# Nanobody residues against a helical leucine-histidine face: a position-by-position look

The most distinctive residue on this site is a histidine. It sits on a helix just after a run of three leucines, so it offers a polar, aromatic spot beside a greasy one. The target is Response regulatory domain-containing protein, from a bacterium, and the chain below may be only one domain of it.

Target sequence: MKINEDVLLSIPNLLLGEHIKVSLNATGYEVEHVEPKDVPERISEKKWDFVIVDLGAQNPKSIDKFPDLPQSIKTIGLVTHRDARIIPVWKKKGFNCVFRADFFNDPGKFLFPEDG

The histidine is H19 and the leucines are L14, L15 and L16, with N13 just before them. A second patch contributes R100, A101, F104 and N105, and a loop adds H81 and R82. The binder is a nanobody, which meets its target mainly through three loops, CDR1, CDR2 and CDR3.

Starting binder sequence: QVQLQESGGGLVQAGGSLRLSCAASGNVSRIFISGWYRQAPGKEREFVASIPNSGRTNYADSVKGRFTISRDNAKNTVYLQMNSLKPEDTAVYYCAVLYRYSRFDDDETDYWGQGTQVTVSS

Predicted complex (target, then binder):
């Protein structure tokens, strides 16, 4: 049971996005999937307990529209090597940047680190 | 660069069982998550189950406890064992995989099968 554990999820890949959403729902999180274009506004509209955003799907010009987020392991930004030059900018915004490939191979490592 | 072929669908009475198979061919070493979706007439395609290369399998609430996803890596085949079938399970079932050309690339592609019909009569 949970009620006050809200998650912003923005992973546009259908298979991965649904896999992560269902995994989080099963542990009691209330998950809202947000399209990439809507993330800058939606992330500011609510206090989120968990944020998981595929930063590779974000328009780089939208970085300035993101608020400065508190540094947190629960604010996860998925990145690829193509994002190398902008990773420091995303980190400065408050994202804990994680390679998408590492996340995809073992999402529980990053979502539930206390369990293992 | 990956082809998927579903099989195992058919007509079954409520309470019955079916096992769906999704055989993958081509460059299968680049698949890192596989899953099943279904689409009933007039409805949106919905998630059923997923199995990553490592970690936890996941299920939609509507099928949890009745359906089991599994994988045979030697045959490059993903299965969906469907037990205690209900008329509400009637749909076209699609296999899908997430495929990546390299570890460091965001040009990943979803490959989808053509679908296999499951019809559950009351």
């Amino acid at each position: 049971m949970k009620i006050n554990e809200d998650v912003l999820l923005s992973i546009p890949n259908l298979l991965l996005g649904e896999h992560i959403k269902v995994s989080l729902n099963a542990t009691g999180y209330e998950v809202e999937h947000v399209e990439p274009k809507d993330v800058p506004e939606r992330i500011s509209e609510k206090k989120w307990d968990f944020v998981i955003v595929d930063l590779g799907a974000q328009n780089p010009k939208s970085i300035d529209k993101f608020p400065d987020l508190p540094q947190s392991i629960k604010t996860i930004g998925l990145v690829t090597h193509r994002d190398a030059r902008i990773i420091p900018v995303w980190k400065k915004k408050g994202f804990n940047c994680v390679f998408r490939a590492d996340f995809f191979n073992d999402p529980g490592k990053f979502l539930f680190p206390e369990d293992g | 660069q990956v082809q998927l072929q579903e099989s195992g669908g058919g007509l079954v009475q409520a309470g019955g069982s079916l096992r769906l198979s999704c055989a993958a061919s081509g460059n299968v070493s680049r698949i890192f998550i596989s899953g099943w979706y279904r689409q009933a007439p007039g409805k949106e395609r919905e998630f059923v189950a997923s199995i990553p290369n490592s970690g936890r399998t996941n299920y939609a609430d509507s099928v949890k406890g009745r359906f089991t996803i599994s994988r045979d890596n030697a045959k490059n085949t993903v299965y969906l064992q469907m037990n205690s079938l209900k008329p509400e399970d009637t749909a076209v079932y699609y296999c899908a995989v997430l495929y990546r050309y390299s570890r460091f690339d965001d040009d990943e592609t979803d490959y989808w099968g053509q679908g296999t019909q499951v019809t559950v009569s009351s």

Residues are numbered straight along each chain, not by an antibody scheme. Some numbers occur in both chains, so I say which one I mean. Nobody has made or tested any of these proteins: the structures and the effects on binding are all computed. Each mutant was built on the running best of its moment.

## CDR1 and the end of CDR3

Consider G35->Y, at the end of CDR1. Relative to the starting design, the predicted affinity of this binder for the target was lowered, so the start remained the running best. Glycine has no side chain and tyrosine has a large aromatic one, so crowding is a possible cause. The contacts can't confirm it, because neither version had a reliably modelled pose.

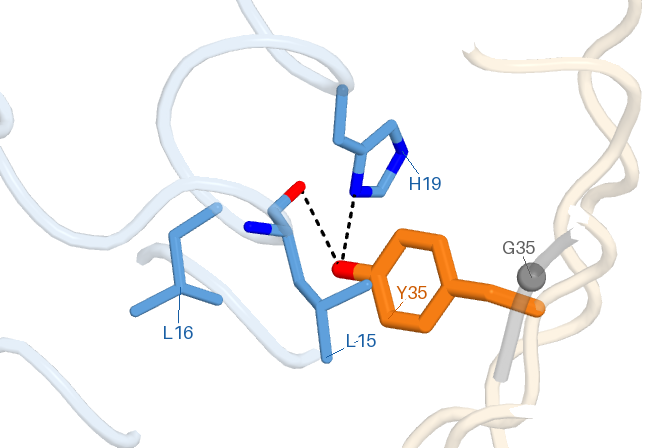
The G35->Y edit, with the old side chain in gray, the new one in orange and target residues L15, L16 and H19 in blue. Throughout, dashed lines are the polar contacts of just the one model drawn; the description keeps to bonds found in a majority of the models.

Mutant: D110->N, late in CDR3; classification: affinity-enhancing, by prediction. It became the running best. The aspartate's contacts had not been modelled with confidence, while the new asparagine hydrogen-bonded to the target's N13. Asparagine is about the same size as aspartate but uncharged, and that neutral amide probably suits a polar neighbor like N13.

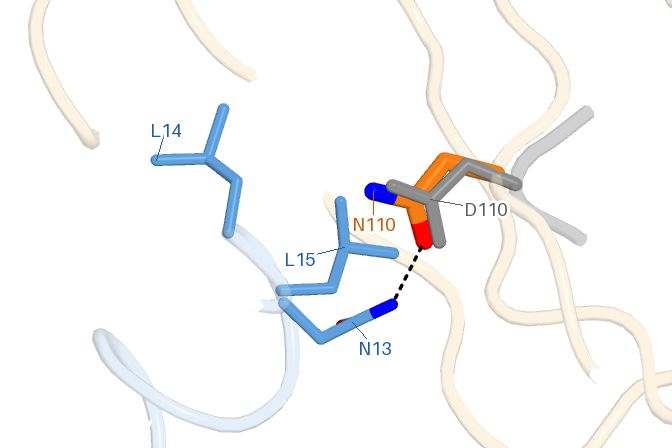
The D110->N edit beside target residues N13, L14 and L15.

In the I33->V variant, in CDR1, the bond with the target was predicted to be much weaker than in the running best, and the edit was dropped. The isoleucine had rested against the target's L16; the valine had no dependable pose. Valine is just as greasy but slightly smaller, so lost reach toward the leucines is a fair guess, though a modest one for so large a drop.

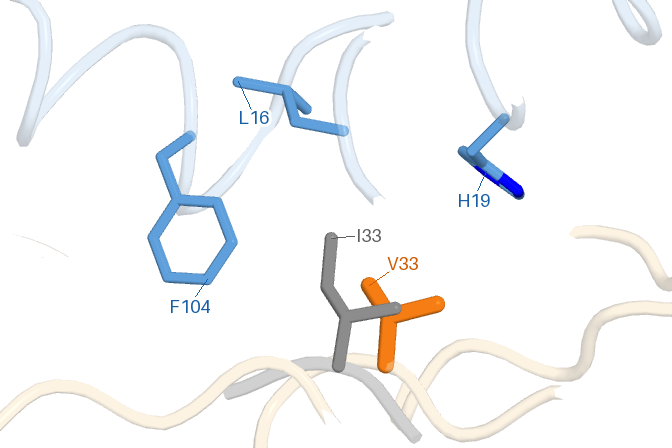
The I33->V edit near target residues L16, H19 and F104.

## The middle of CDR3 and the CDR2 patch around H19

Assuming the binder acquired L98->D, in CDR3, the complex with the target was expected to be about as stable as before, and the running best stayed put. The leucine had lain against the target's L15 and F104. The aspartate kept L15, lost F104 and gained a hydrogen bond to N13. Elsewhere, the binder's Y37 picked up a hydrogen bond to the backbone of L15, while E108 let go of F104, N110 of N13 and W112 of L14. The new polar contacts may roughly have paid for the lost ones.

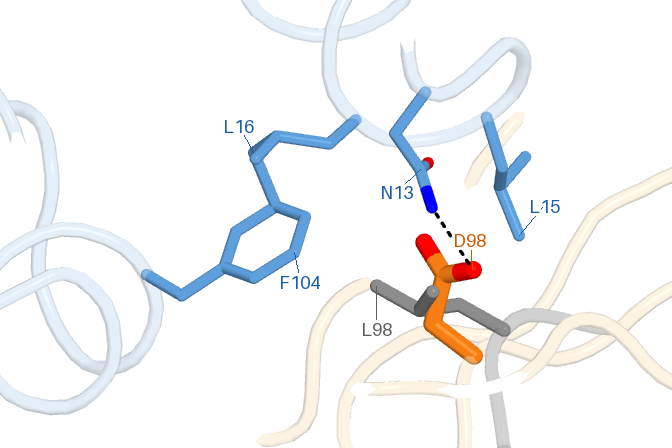
The L98->D edit, shown with target residues N13, L15, L16 and F104.

Consider L98->W, at the same position. Relative to the running best, the predicted affinity was lowered, and leucine stayed. The old contacts with the target's L15 and F104 were no longer modelled with any confidence. Tryptophan is greasy too, so greasiness alone was evidently not enough here; its bulk may have been a problem.

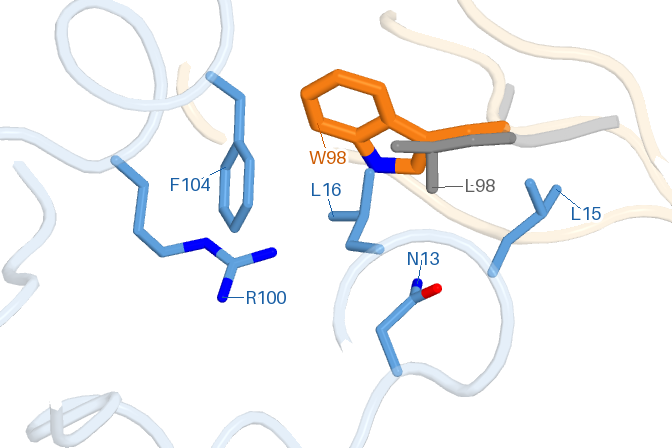
The L98->W edit, shown with target residues N13, L15, L16, R100 and F104.

Mutant: S50->Y, in CDR2; classification: affinity-reducing, by prediction. It was not carried forward. The serine had hydrogen-bonded to the target's H19, and no trustworthy contact replaced that bond. Tyrosine also has a hydroxyl, but on a far larger side chain, so size is the likelier trouble.

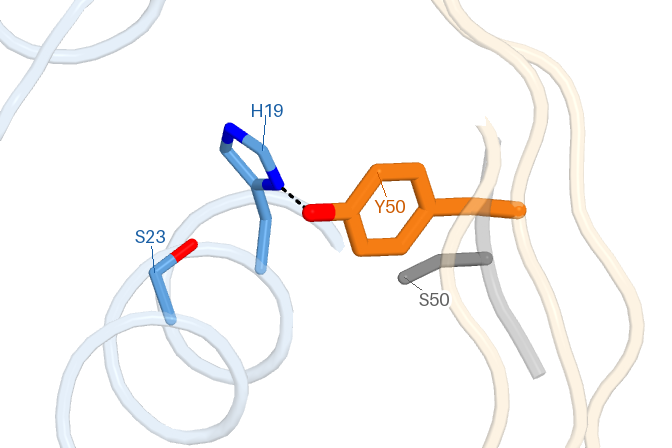
The S50->Y edit next to target residues H19 and S23.

In the L98->I variant, back in CDR3, the bond with the target was predicted to be weaker than in the running best, which kept its leucine. Isoleucine has the same atoms as leucine, branched differently, so neither greasiness nor bulk accounts for this result. Its pose was uncertain, and the contacts leave the loss unexplained.

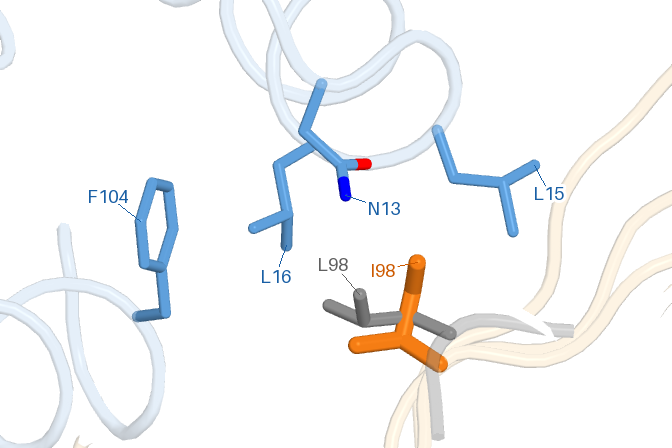
The L98->I edit, shown with target residues N13, L15, L16 and F104.

Assuming the binder acquired N58->K, in CDR2, the complex with the target was expected to be less stable, and the edit was set aside. The asparagine had been busy: it hydrogen-bonded to the side chains of the target's H19 and S23 and to the backbone of H19, and it lay against H19 and V22. None of this was modelled reliably with lysine, which is longer, charged and lacks the amide that probably made those bonds possible.

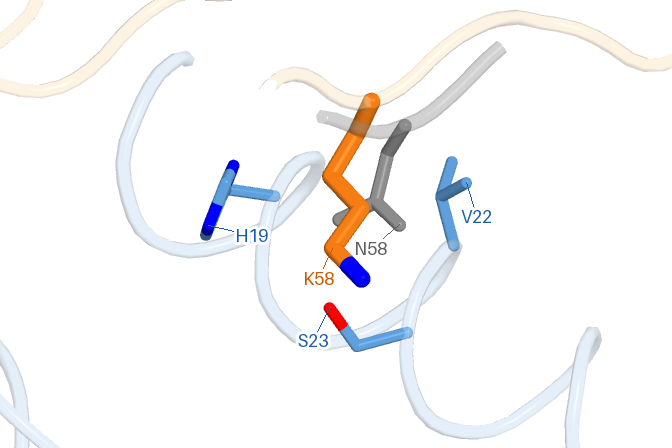
The N58->K edit near target residues H19, V22 and S23.

Consider S50->T, again in CDR2. Relative to the running best, the predicted affinity was neither clearly raised nor clearly lowered, so serine stayed. The hydrogen bond to the target's H19 was there before and after. Threonine keeps the hydroxyl and adds only a methyl group, which this spot apparently tolerated.

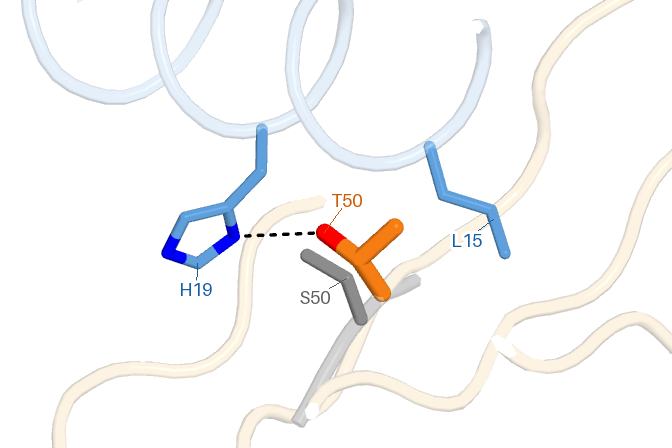
The S50->T edit near target residues L15 and H19.

## The acidic stretch of CDR3, and CDR1 again

Mutant: E108->A, in CDR3; classification: strongly affinity-enhancing, by prediction. It became the running best. The glutamate had formed a salt bridge with the target's R100 and touched F104. The alanine kept only F104, but the binder's D107 now made a salt bridge with R100, D106 hydrogen-bonded to H81, and N110 bonded to the backbone of L15. E108 had followed three aspartates, so removing one negative charge may have eased repulsion within the loop.

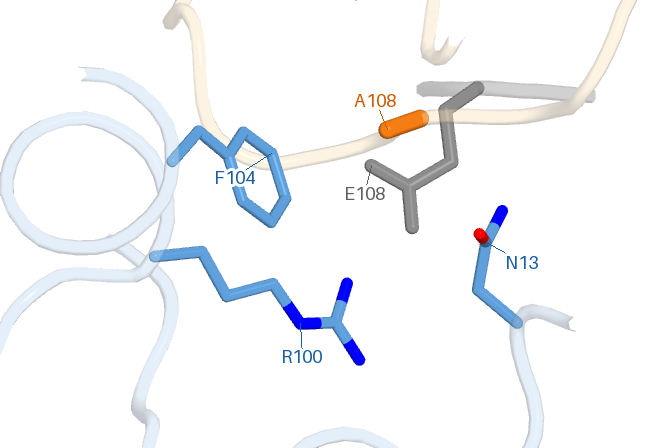
The E108->A edit near target residues N13, R100 and F104.

In the N110->D variant, which reversed the earlier edit at this position, the bond with the target was predicted to be about as strong as in the running best, and asparagine stayed. Asparagine had hydrogen-bonded to N13 and to the backbone of L14 and L15. Aspartate kept only the L14 backbone bond and leaned against L14. The binder's I33 also lost H19, but F32 gained A101, N53 gained N105, and the backbone of A108 bonded to N13. These gains may have offset the losses.

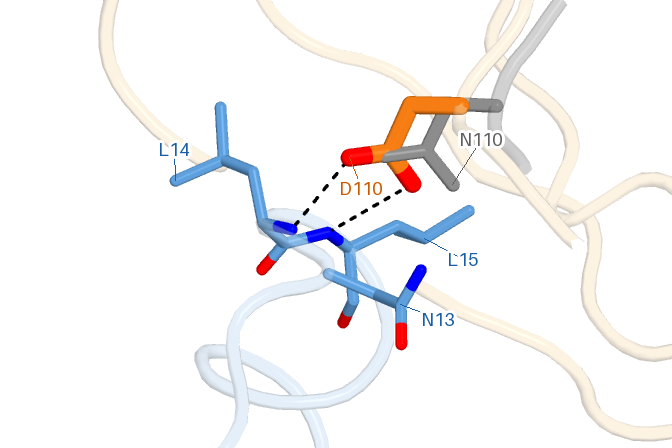
The N110->D edit, shown with target residues N13, L14 and L15.

Assuming the binder acquired F32->V, in CDR1, the complex with the target was expected to be more stable, and this edit was carried forward. The phenylalanine had touched the target's F104 and N105; the valine kept F104 alone. There were losses in CDR2: S54 gave up N105 and D106, and N58 no longer lay against H19. In return, the binder's R100 hydrogen-bonded to N105, and its F104 settled on H81. The smaller side chain may have left room for that rearrangement.

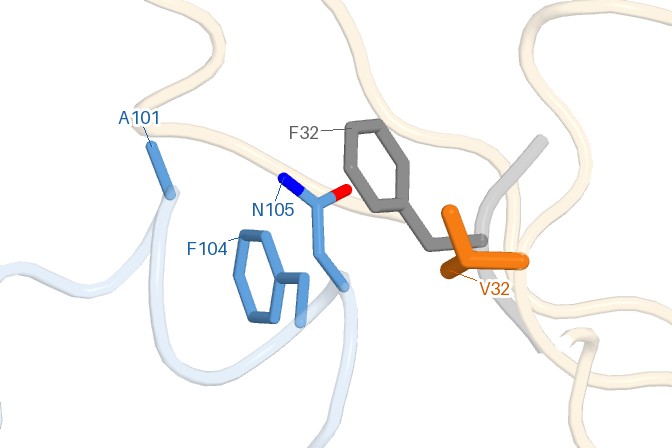
The F32->V edit near target residues A101, F104 and N105.

## CDR2 and CDR3 on the updated background

Consider S50->Y, now on the new running best. Relative to it, the predicted affinity was lowered by a wide margin, and serine stayed. The serine both hydrogen-bonded to the target's H19 and rested against it, while the tyrosine's pose was unreliable. Excess size remains the simplest guess, since the small step to threonine had been tolerated earlier.

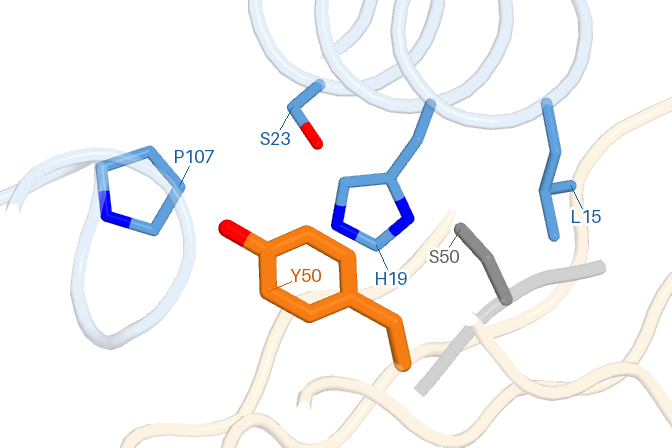
The S50->Y edit on the later background, with target residues L15, H19, S23 and P107.

Mutant: S102->F, in CDR3; classification: strongly affinity-reducing, by prediction. The edit was rejected. The serine had only grazed the target's R82, and the phenylalanine held on to nothing. The damage showed nearby: the binder's F104 lost H81 and N110 lost the backbone of L15, while D106 gained a hydrogen bond to the backbone of A101. A bulky aromatic here probably disturbed the loop around it.

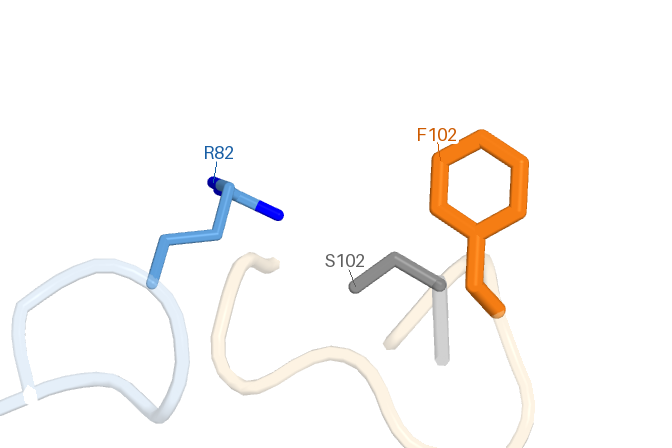
The S102->F edit near target residue R82.

In the S54->A variant, in CDR2, the bond with the target was predicted to be about as strong as in the running best, which was left unchanged. The serine had made only light contact with the target's N105 and D106, and the alanine rested on D106. The hydroxyl seems to have contributed little.

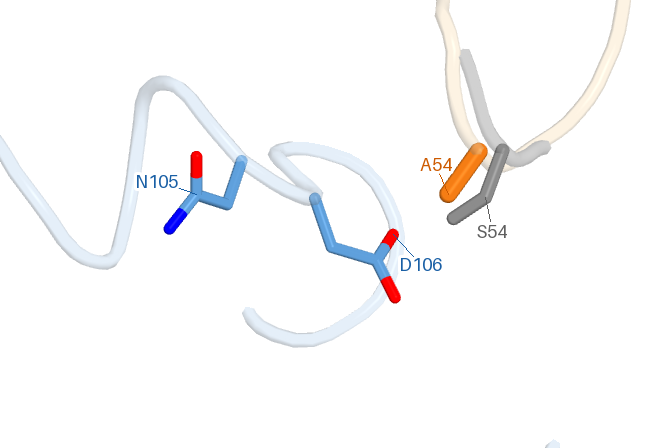
The S54->A edit near target residues N105 and D106.

Assuming the binder acquired N110->D, tried again on the later background, the complex with the target was expected to be less stable, and asparagine stayed. The bonds to N13 and the L15 backbone gave way to one with the L14 backbone. The binder's R100 also lost N105, although S54 gained D106, N58 gained H19 and L98 gained N13. The lost bonds may have outweighed these gains.

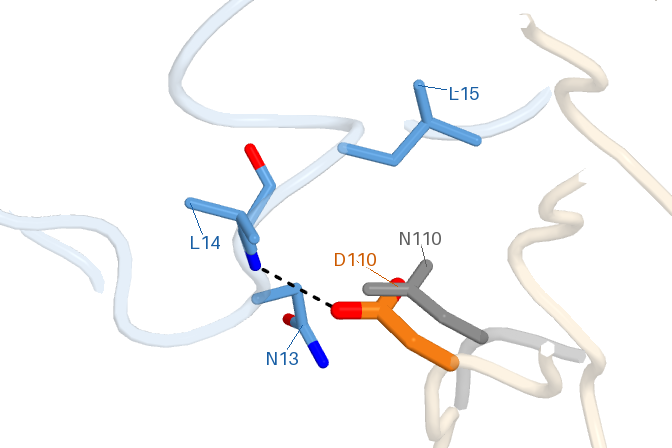
The N110->D edit on the later background, with target residues N13, L14 and L15.

Consider L98->K, in CDR3. Relative to the running best, the predicted affinity was lowered by a wide margin, and leucine was retained. Leucine had rested on the target's L16, whereas lysine only brushed N13 and L15. The binder's R100 lost N105, D106 lost its packing against H81, and D107 lost its salt bridge with R82. N58 gained H19 and the A108 backbone bonded to N13, but a positive charge probably sat poorly beside the leucines.

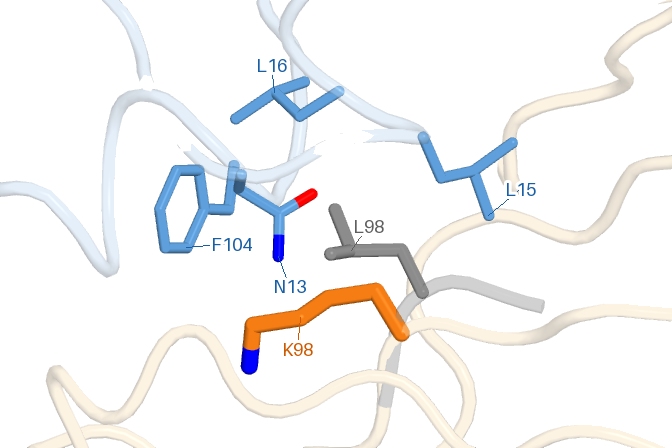
The L98->K edit, shown with target residues N13, L15, L16 and F104.

Mutant: Y59->F, at the end of CDR2; classification: roughly affinity-neutral, by prediction. The running best did not change. Both side chains only skimmed the target's V22, so the tyrosine's hydroxyl, the sole difference, appears to matter little.

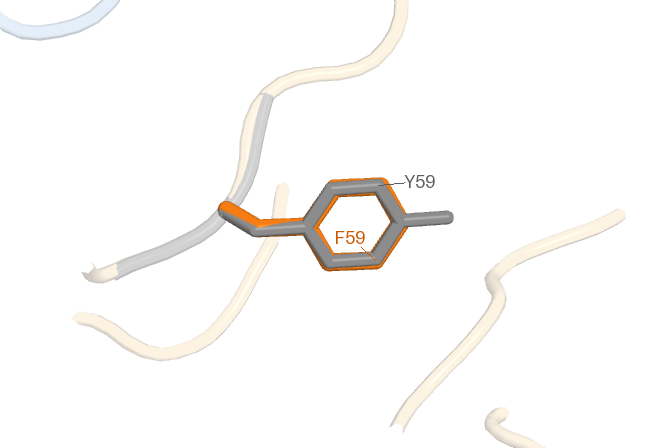
The Y59->F edit, with no target residue close enough to be drawn.

## The final complex and what this target wants

The overall best design carried D110->N, E108->A and F32->V, and was predicted to bind far better than the start, with a confidently modelled interface.

Final binder sequence: QVQLQESGGGLVQAGGSLRLSCAASGNVSRIVISGWYRQAPGKEREFVASIPNSGRTNYADSVKGRFTISRDNAKNTVYLQMNSLKPEDTAVYYCAVLYRYSRFDDDATNYWGQGTQVTVSS

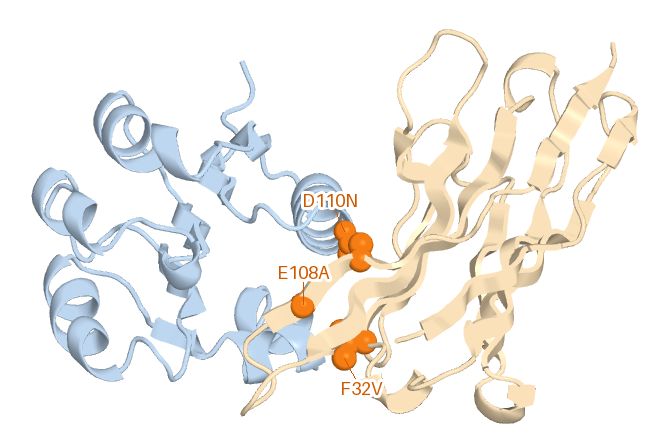
The whole final complex, with the target in pale blue, the binder in pale orange and the side chains that differ from the start as orange spheres.

Around H19, the predictions favor a small hydroxyl side chain at binder position 50 and asparagine at 58. Tyrosine at 50 and lysine at 58 are best avoided. Against the leucines, they favor isoleucine at 33 over valine, and leucine at 98 over tryptophan, isoleucine or lysine. Aspartate at 98 tied on an early background, so that position isn't simply a demand for grease.

Near N13, asparagine at 110 was preferred to aspartate in two comparisons and tied in a third, so the preference depends on the background. At 108, alanine did better than glutamate, while the neighboring D106 and D107, never edited, reached H81, R82 and R100 in the final model. Valine did better than phenylalanine at 32. Large aromatics at 35 and 102 look unwise, while S54 and Y59 tolerated the single trims tried there.